Student: The surface this nanobody covers, on a bacterial DUF2241 domain-containing protein, spans strands, loops and helices, mixing hydrophobic side chains with polar and charged ones.

The target sequence is: MSPQLHDEEFVFCLFEFACYGDFADLNPIASFAEDEGLTLILLKDYADSRCIPYDVIFRLITLNVHSSLEAVGLTAIVTNKLAEHEISANVVAAYYHDHIFVPCEKAGKAMEVLRDFQP

The starting nanobody is: QVQLVESGGGVVQPGRSLRLSCAASGFSLIFYDMGWYRQAPGKQRELVASIRRNDGSTNYADSVKGRFTISRDNSKNTMYLQMNSLKPEDTAVYYCAKPDLSKGGEPYYYWGQGTQVTVSS

Co-folded model of the target and the binder:
């Protein structure tokens, strides 16, 4: 496992009464339809440029694994290890990689924890 | 710190090809709409090709459609411009650009220093 910490900052934003495809001009990296509305994961800079409210600022860590078999159970192990260090994680299990959003102030510690995993 | 470094320019004969590279650092280019621009002497900077982040769709200036192809390699954090069937009219300094997401009506961009492309007999 080779964790990669991206330089960018991200935020989770809720848009009530929005549907998939709405706000495409904000270039969201992810969307999730909930009963409360449409959740978008946005670059913090995009959200700020449009004055969109958010709470927590996240950093993104991409897990670079080369085998789907190695991915089985890996997410649970990773999130448990982060939790042992009191680091909350929002996981997006994408087609090729798992992506982990951690609070920006804990990104350095999260990378230390993840680098201690021997691939 | 955002940095864009263009390379691959040169002097070539008409009809030949060049591949330009834009190496990005300080940001991950996969998160942004990206573009190639060019500026000929005494002319305004013009859009040549762009690629949208969210669906990967591309847009080209009419003068280069069918000849130029924009692409990117996320593993190298590098954007490319494949320029085929080059014409003297393509002579310019070529720049890659990253949008500055400031508020306002006009887009602002971070620019590289550019790479010179000269097409002459």
């Amino acid at each position: 496992m080779s964790p990669q910490l991206h330089d960018e900052e991200f935020v989770f934003c809720l848009f009530e009464f929005a549907c998939y495809g709405d706000f495409a001009d904000l270039n969201p990296i992810a969307s999730f339809a909930e009963d409360e509305g449409l959740t978008l994961i946005l670059l913090k800079d995009y959200a700020d440029s449009r004055c969109i409210p958010y709470d927590v600022i996240f950093r993104l860590i991409t897990l670079n694994v080369h085998s789907s078999l190695e991915a089985v159970g890996l997410t649970a192990i990773v999130t448990n290890k982060l939790a042992e260090h009191e680091i909350s994680a929002n996981v997006v299990a994408a087609y090729y990689h798992d992506h982990i959003f951690v609070p920006c102030e804990k990104a350095g510690k999260a990378m230390e924890v993840l680098r201690d995993f021997q691939p | 710190q955002v940095q864009l470094v263009e390379s691959g320019g040169g002097v070539v004969q008409p009809g030949r090809s060049l591949r330009l590279s834009c190496a990005a650092s300080g940001f991950s280019l996969i998160f942004y709409d990206m573009g190639w621009y060019r500026q000929a002497p005494g002319k305004q900077r013009e859009l040549v090709a762009s690629i949208r982040r969210n669906d990967g769709s591309t847009n080209y200036a009419d003068s280069v459609k069918g000849r130029f192809t924009i692409s990117r390699d996320n593993s190298k954090n590098t954007m490319y411009l494949q320029m085929n069937s080059l014409k003297p009219e393509d002579t310019a300094v070529y720049y890659c650009a990253k949008p500055d997401l400031s508020k306002g009506g006009e887009p602002y961009y971070y620019w590289g220093q550019g790479t010179q492309v000269t097409v002459s007999s």

How do they meet?

Tutor: Every structure and outcome here is a prediction, with no binding measurements behind it. Numbering is sequential along each chain, not an antibody scheme. The binder's CDR1 loop lies across target His6, Glu8 and the nearby strands, CDR2 sits around target Asn27, and CDR3 reaches target Tyr46.

Student: What verdict would you give the first candidate, Arg53Met/Lys103Arg?

Tutor: Favourable; predicted binding goes up, making this the running best. In CDR2, Met53 gives up arginine's hydrogen bond to the target Pro28 backbone but still rests against Asn27 and Ile29. In CDR3, Arg103 loses lysine's faint contact with target Ser49. Uncharged methionine may suit hydrophobic Ile29, though neither swap can be credited alone.

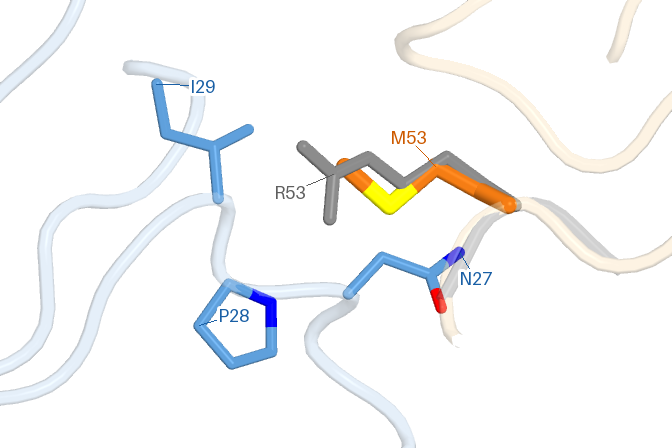
Arg53Met beside target Asn27, Pro28 and Ile29, with the old side chain gray, the new one orange and target residues blue. The close-ups each come from a single predicted structure, whose polar contacts are dashed; the description keeps to bonds found in a majority of the models.

Student: Is Gly26Arg/Met53Leu a favourable change?

Tutor: No, it is predicted to bind worse than the running best and is dropped. Arg26 in CDR1 only grazes target Asp7, as glycine does. Leu53 keeps target Asn27 but loses Ile29, perhaps because leucine has less reach, and binder Phe31 leaves target His6.

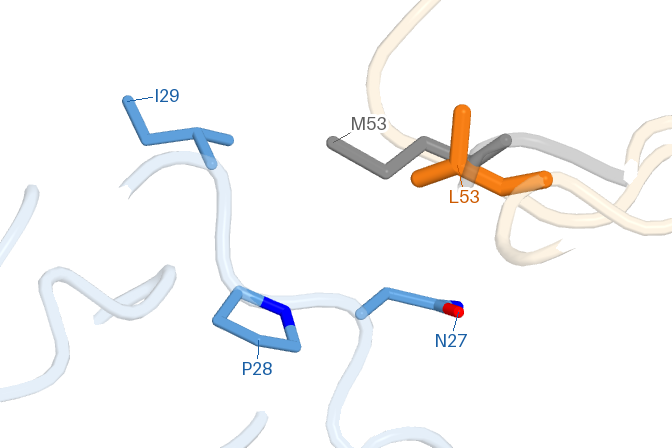
Met53Leu beside target Asn27, Pro28 and Ile29.

Student: True or false: Gly26Lys/Tyr32Arg would impair recognition?

Tutor: True, severely, in the prediction. This candidate has no reliable placement, so its contacts are unknown. In the running best, CDR1's Tyr32 hydrogen-bonds to target Glu8 and lies against Leu43. Arginine could complement the acid but may be a poor substitute for the ring.

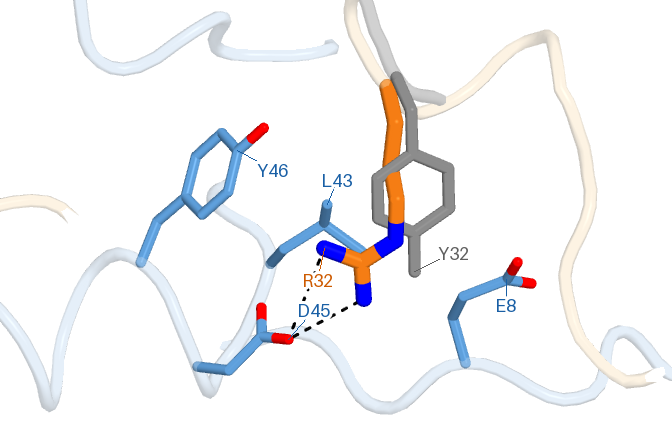
Tyr32Arg beside target Glu8, Leu43, Asp45 and Tyr46.

Student: What is your verdict on Met53Asn?

Tutor: Unfavourable; computed binding goes down. Asn53 adds a hydrogen bond to target Asn27 but loses Ile29. This lone swap suggests that methionine's hydrophobic contact is worth more than the new bond.

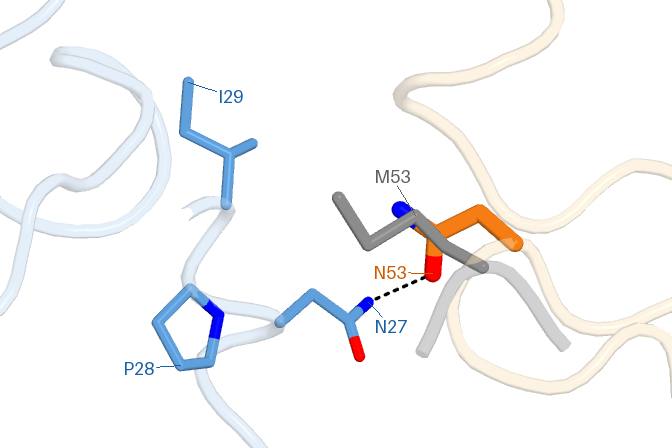
Met53Asn beside target Asn27, Pro28 and Ile29.

Student: Could you say whether Pro99Ile is favourable?

Tutor: Yes, predicted binding improves, and the swap joins the running best. In CDR3, proline has no consistent target contact, and isoleucine only brushes target Tyr46. Binder Leu101 gains a backbone hydrogen bond with Tyr46 while leaving target Asp45, binder Phe31 trades target Leu43 for Leu60, and binder Asn54 loses a bond to target Asn27. The benefit may be indirect, since removing proline frees the backbone to settle differently.

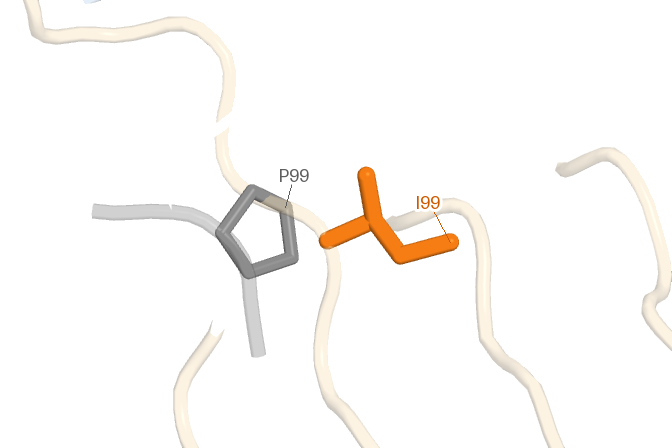
Pro99Ile, with no target residue near enough to be drawn.

Student: Would Gly26His/Asn54His impair recognition?

Tutor: No, recognition is expected to improve, and both swaps are carried forward. His26 only skims target Asp7. In CDR2, His54 rests against target Ala24, replacing asparagine's hydrogen bond to that backbone. Binder Asp100 also takes over from Leu101 against target Tyr46. A ring may cover the small alanine well, but the swaps' effects cannot be separated.

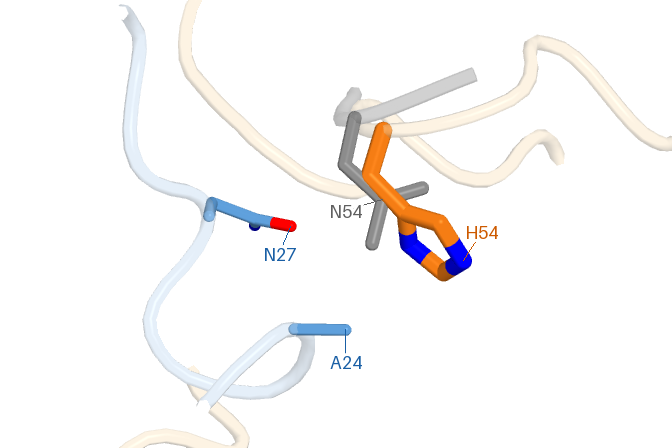
Asn54His beside target Ala24 and Asn27.

Student: How would you judge Tyr32Phe/Leu101Trp?

Tutor: Unfavourable; modelled binding falls. Phe32 keeps target Glu8 and Leu43 as neighbours but loses the Glu8 hydrogen bond and the Tyr46 contact. Where Leu101 grazes target Asp25, Trp101 lies against Tyr46 and makes a backbone hydrogen bond with it. Binder Asp100 loses that tyrosine, while binder Ser102 gains target Asp45. The missing hydroxyl or the rearranged CDR3 could be responsible.

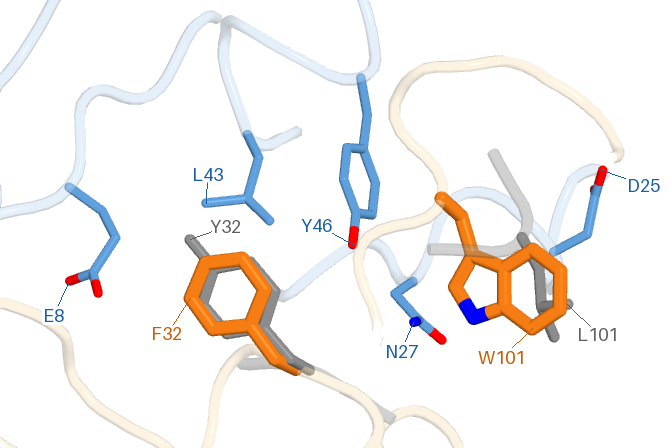
Tyr32Phe/Leu101Trp beside target Glu8, Asp25, Leu43 and Tyr46.

Student: Is Asp100Asn favourable?

Tutor: No, predicted binding weakens. Asp100 sits against target Tyr46, which Asn100 hardly reaches. Binder Tyr32 and Ser102 also lose that ring, although Leu101 gains it. The side chains are similar in size, so the charge may help arrange CDR3.

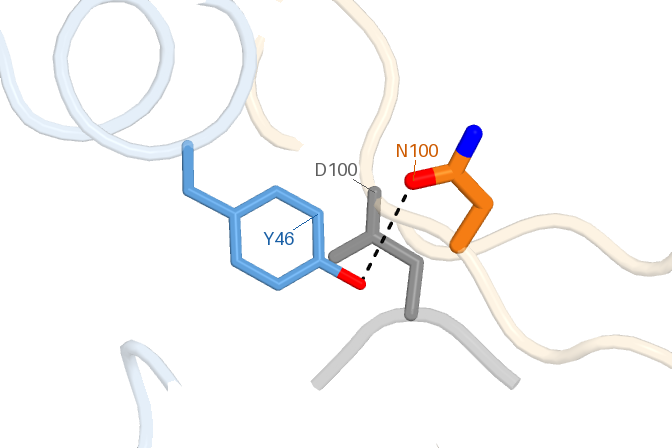
Asp100Asn beside target Tyr46.

Student: True or false: Tyr32Asn/Ser102Ala would impair recognition?

Tutor: True; the predicted loss is large, with no dependable binding position. Asparagine lacks the ring that Tyr32 sets against target Glu8, Leu43 and Tyr46. In the running best, Ser102 also touches Tyr46, hydrogen-bonds to target Ser49 and has a backbone bond with Arg50. Alanine lacks its hydroxyl, so either swap could matter.

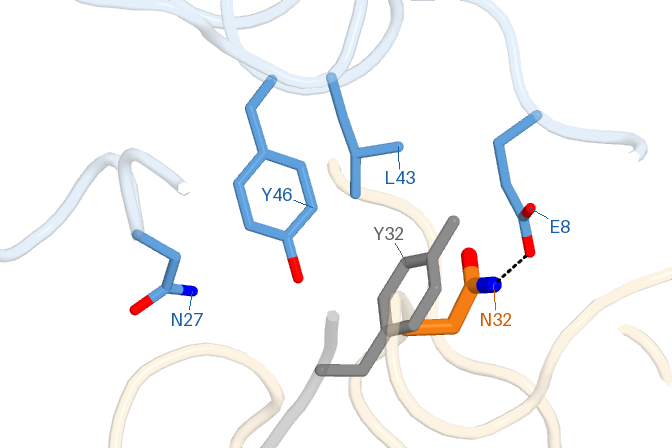
Tyr32Asn beside target Glu8, Asn27, Leu43 and Tyr46.

Student: What verdict does Phe31Leu/Tyr32Glu get?

Tutor: Strongly unfavourable; computed binding drops sharply, and the arrangement is uncertain. Phe31 ordinarily covers target His6, Glu8, Phe10 and Ile29. Leucine offers less surface, and Glu32 would probably bring a negative charge near target Glu8.

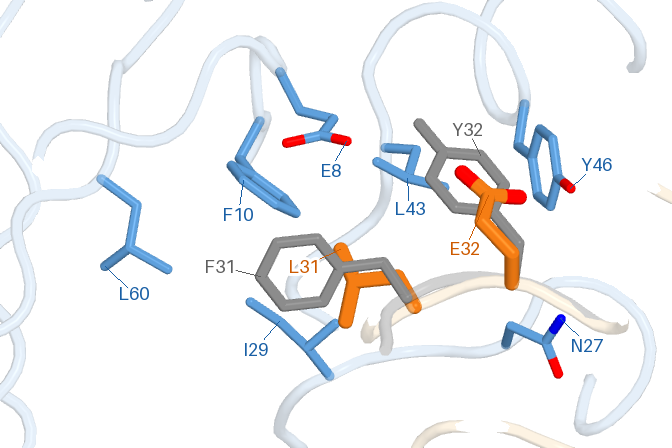
Phe31Leu/Tyr32Glu laid onto the earlier design's pose, beside target Glu8, Phe10, Ile29 and Leu43.

Student: Is Met53Arg/His54Leu a favourable pair?

Tutor: No, it is predicted to be far worse. Arg53 hydrogen-bonds to target Asn27 but loses Ile29, while binder position 54 moves from target Ala24 to Asn27 and Ile29. Binder Asp33 loses its own bond to Asn27, so the new contacts may come at the expense of better ones.

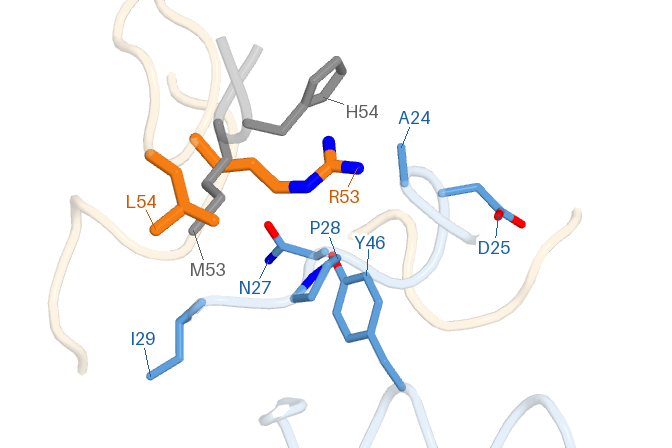
Met53Arg/His54Leu beside target Ala24, Asn27 and Ile29.

Student: Would Ser28Tyr impair recognition?

Tutor: Yes, modelled recognition suffers badly, and no trustworthy placement emerges. Ser28 in CDR1 hydrogen-bonds to target His6 and makes a backbone bond with Glu8. Tyrosine also has a hydroxyl, but its ring probably cannot fit so close to that loop.

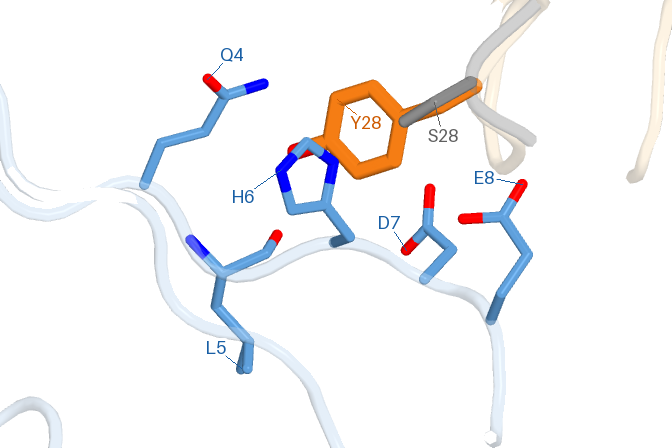
Ser28Tyr laid onto the earlier design's pose, beside target His6, Asp7 and Glu8.

Student: What is the verdict on Asp100Ser/Leu101Asn?

Tutor: Unfavourable; predicted binding falls steeply, and the new contacts cannot be read. The pair replaces the aspartate against target Tyr46 and a leucine that only brushes target Asp25. That fits a role for Asp100, though Leu101 may also support the loop.

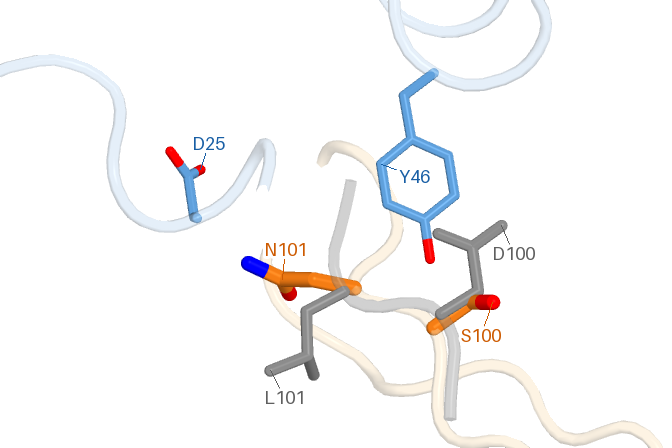
Asp100Ser/Leu101Asn laid onto the earlier design's pose, beside target Asp25 and Tyr46.

Student: Could you say whether Phe27Tyr is favourable?

Tutor: No, binding is expected to be much worse, with no settled orientation. Phe27 in CDR1 has only glancing contact with target Asp7 and Glu8, so the contacts do not explain this. The added hydroxyl might disturb the loop's own fold.

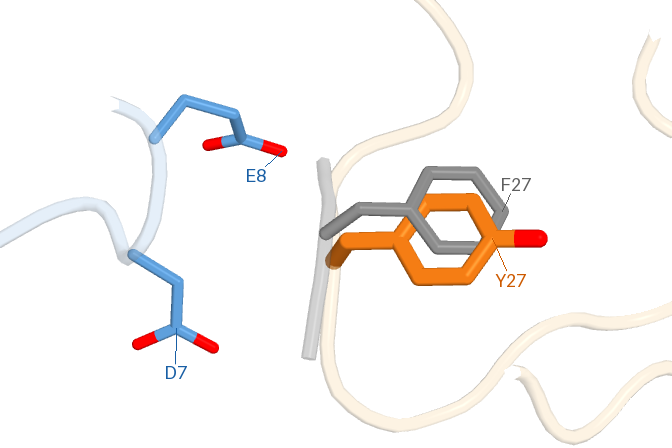
Phe27Tyr beside target Asp7 and Glu8.

Student: True or false: His26Asn/Ser28Thr would impair recognition?

Tutor: False; predicted recognition stays about steady, and the running best stands. Asn26 skims target Asp7 as histidine does. Thr28 preserves serine's bonds with target His6 and Glu8 and adds another to Glu8, without evident benefit. Either small hydroxyl side chain seems to fit.

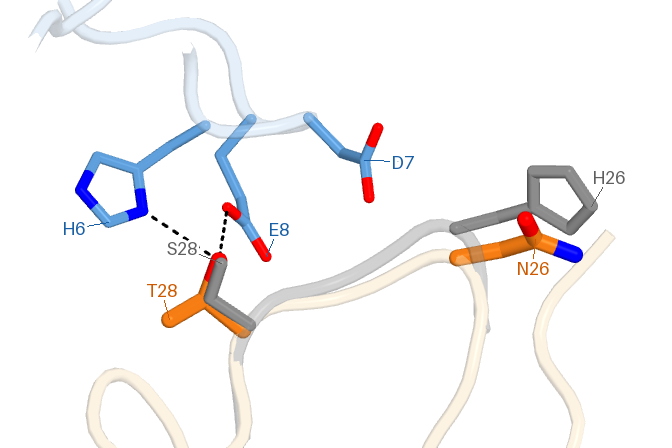
His26Asn/Ser28Thr beside target His6, Asp7 and Glu8.

Student: How would you judge Asp33Phe?

Tutor: Very unfavourable; computed binding goes far down. This CDR1 position exchanges its hydrogen bond to target Asn27 for a faint touch. Although binder Phe31 gains a backbone bond with Asn27, binder Met53 loses target Asn27 and Ile29, and His54 loses target Ala24. The bulky ring may push CDR2 away.

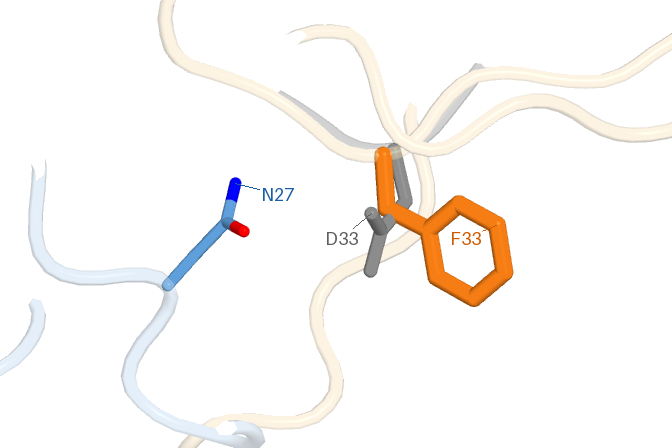
Asp33Phe beside target Asn27.

Student: Is Phe31Tyr/Met53Leu favourable?

Tutor: No, predicted binding declines. Tyr31 keeps target Glu8, Phe10 and Ile29 but loses His6, and Leu53 again keeps target Asn27 without Ile29. Both leucine candidates lose the His6 contact, so tyrosine is not necessarily to blame.

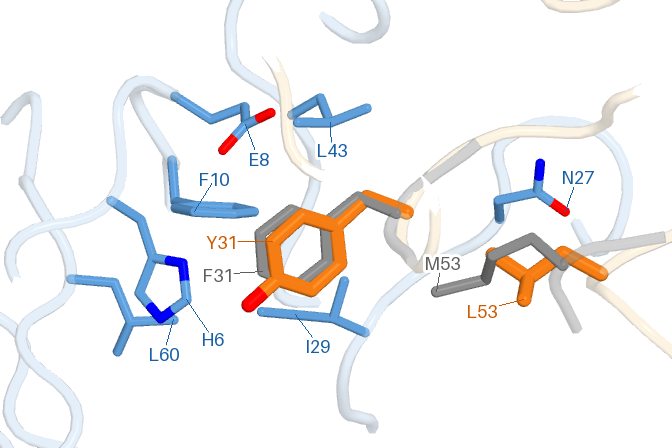
Phe31Tyr/Met53Leu beside target His6, Glu8, Phe10, Asn27 and Ile29.

Student: Which design comes out best overall?

Tutor: The one carrying Gly26His/Arg53Met/Asn54His/Pro99Ile/Lys103Arg. It is predicted to bind far better than the start, with moderate confidence in its interface.

Its sequence is: QVQLVESGGGVVQPGRSLRLSCAASHFSLIFYDMGWYRQAPGKQRELVASIRMHDGSTNYADSVKGRFTISRDNSKNTMYLQMNSLKPEDTAVYYCAKIDLSRGGEPYYYWGQGTQVTVSS

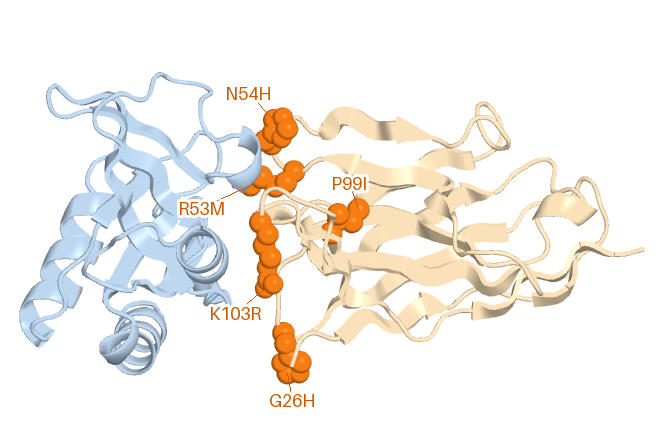
The whole final complex, with the target pale blue, the binder pale orange and side chains that differ from the start as orange spheres.

Student: What does this target want from a binder?

Tutor: In CDR1, the predictions favour a small hydroxyl side chain at 28 for target His6 and Glu8, phenylalanine at 31 over target Phe10 and Ile29, tyrosine at 32 for target Glu8, Leu43 and Tyr46, and aspartate at 33 for target Asn27.

In CDR2, they favour flexible, hydrophobic methionine at 53 reaching target Ile29, with histidine at 54 against target Ala24. In CDR3, they prefer isoleucine to proline at 99 and aspartate at 100 beside target Tyr46, with Ser102 bonding to target Ser49. The preferences at 31, 32, 54 and 102 rest on paired swaps, so they are less certain.

They argue against bulky rings at 28 or 33, a hydroxyl on binder Phe27, removing the ring at 32, shortening 53 or neutralising 100. An extra hydrogen bond is no assurance of better predicted binding, especially when it costs a hydrophobic contact.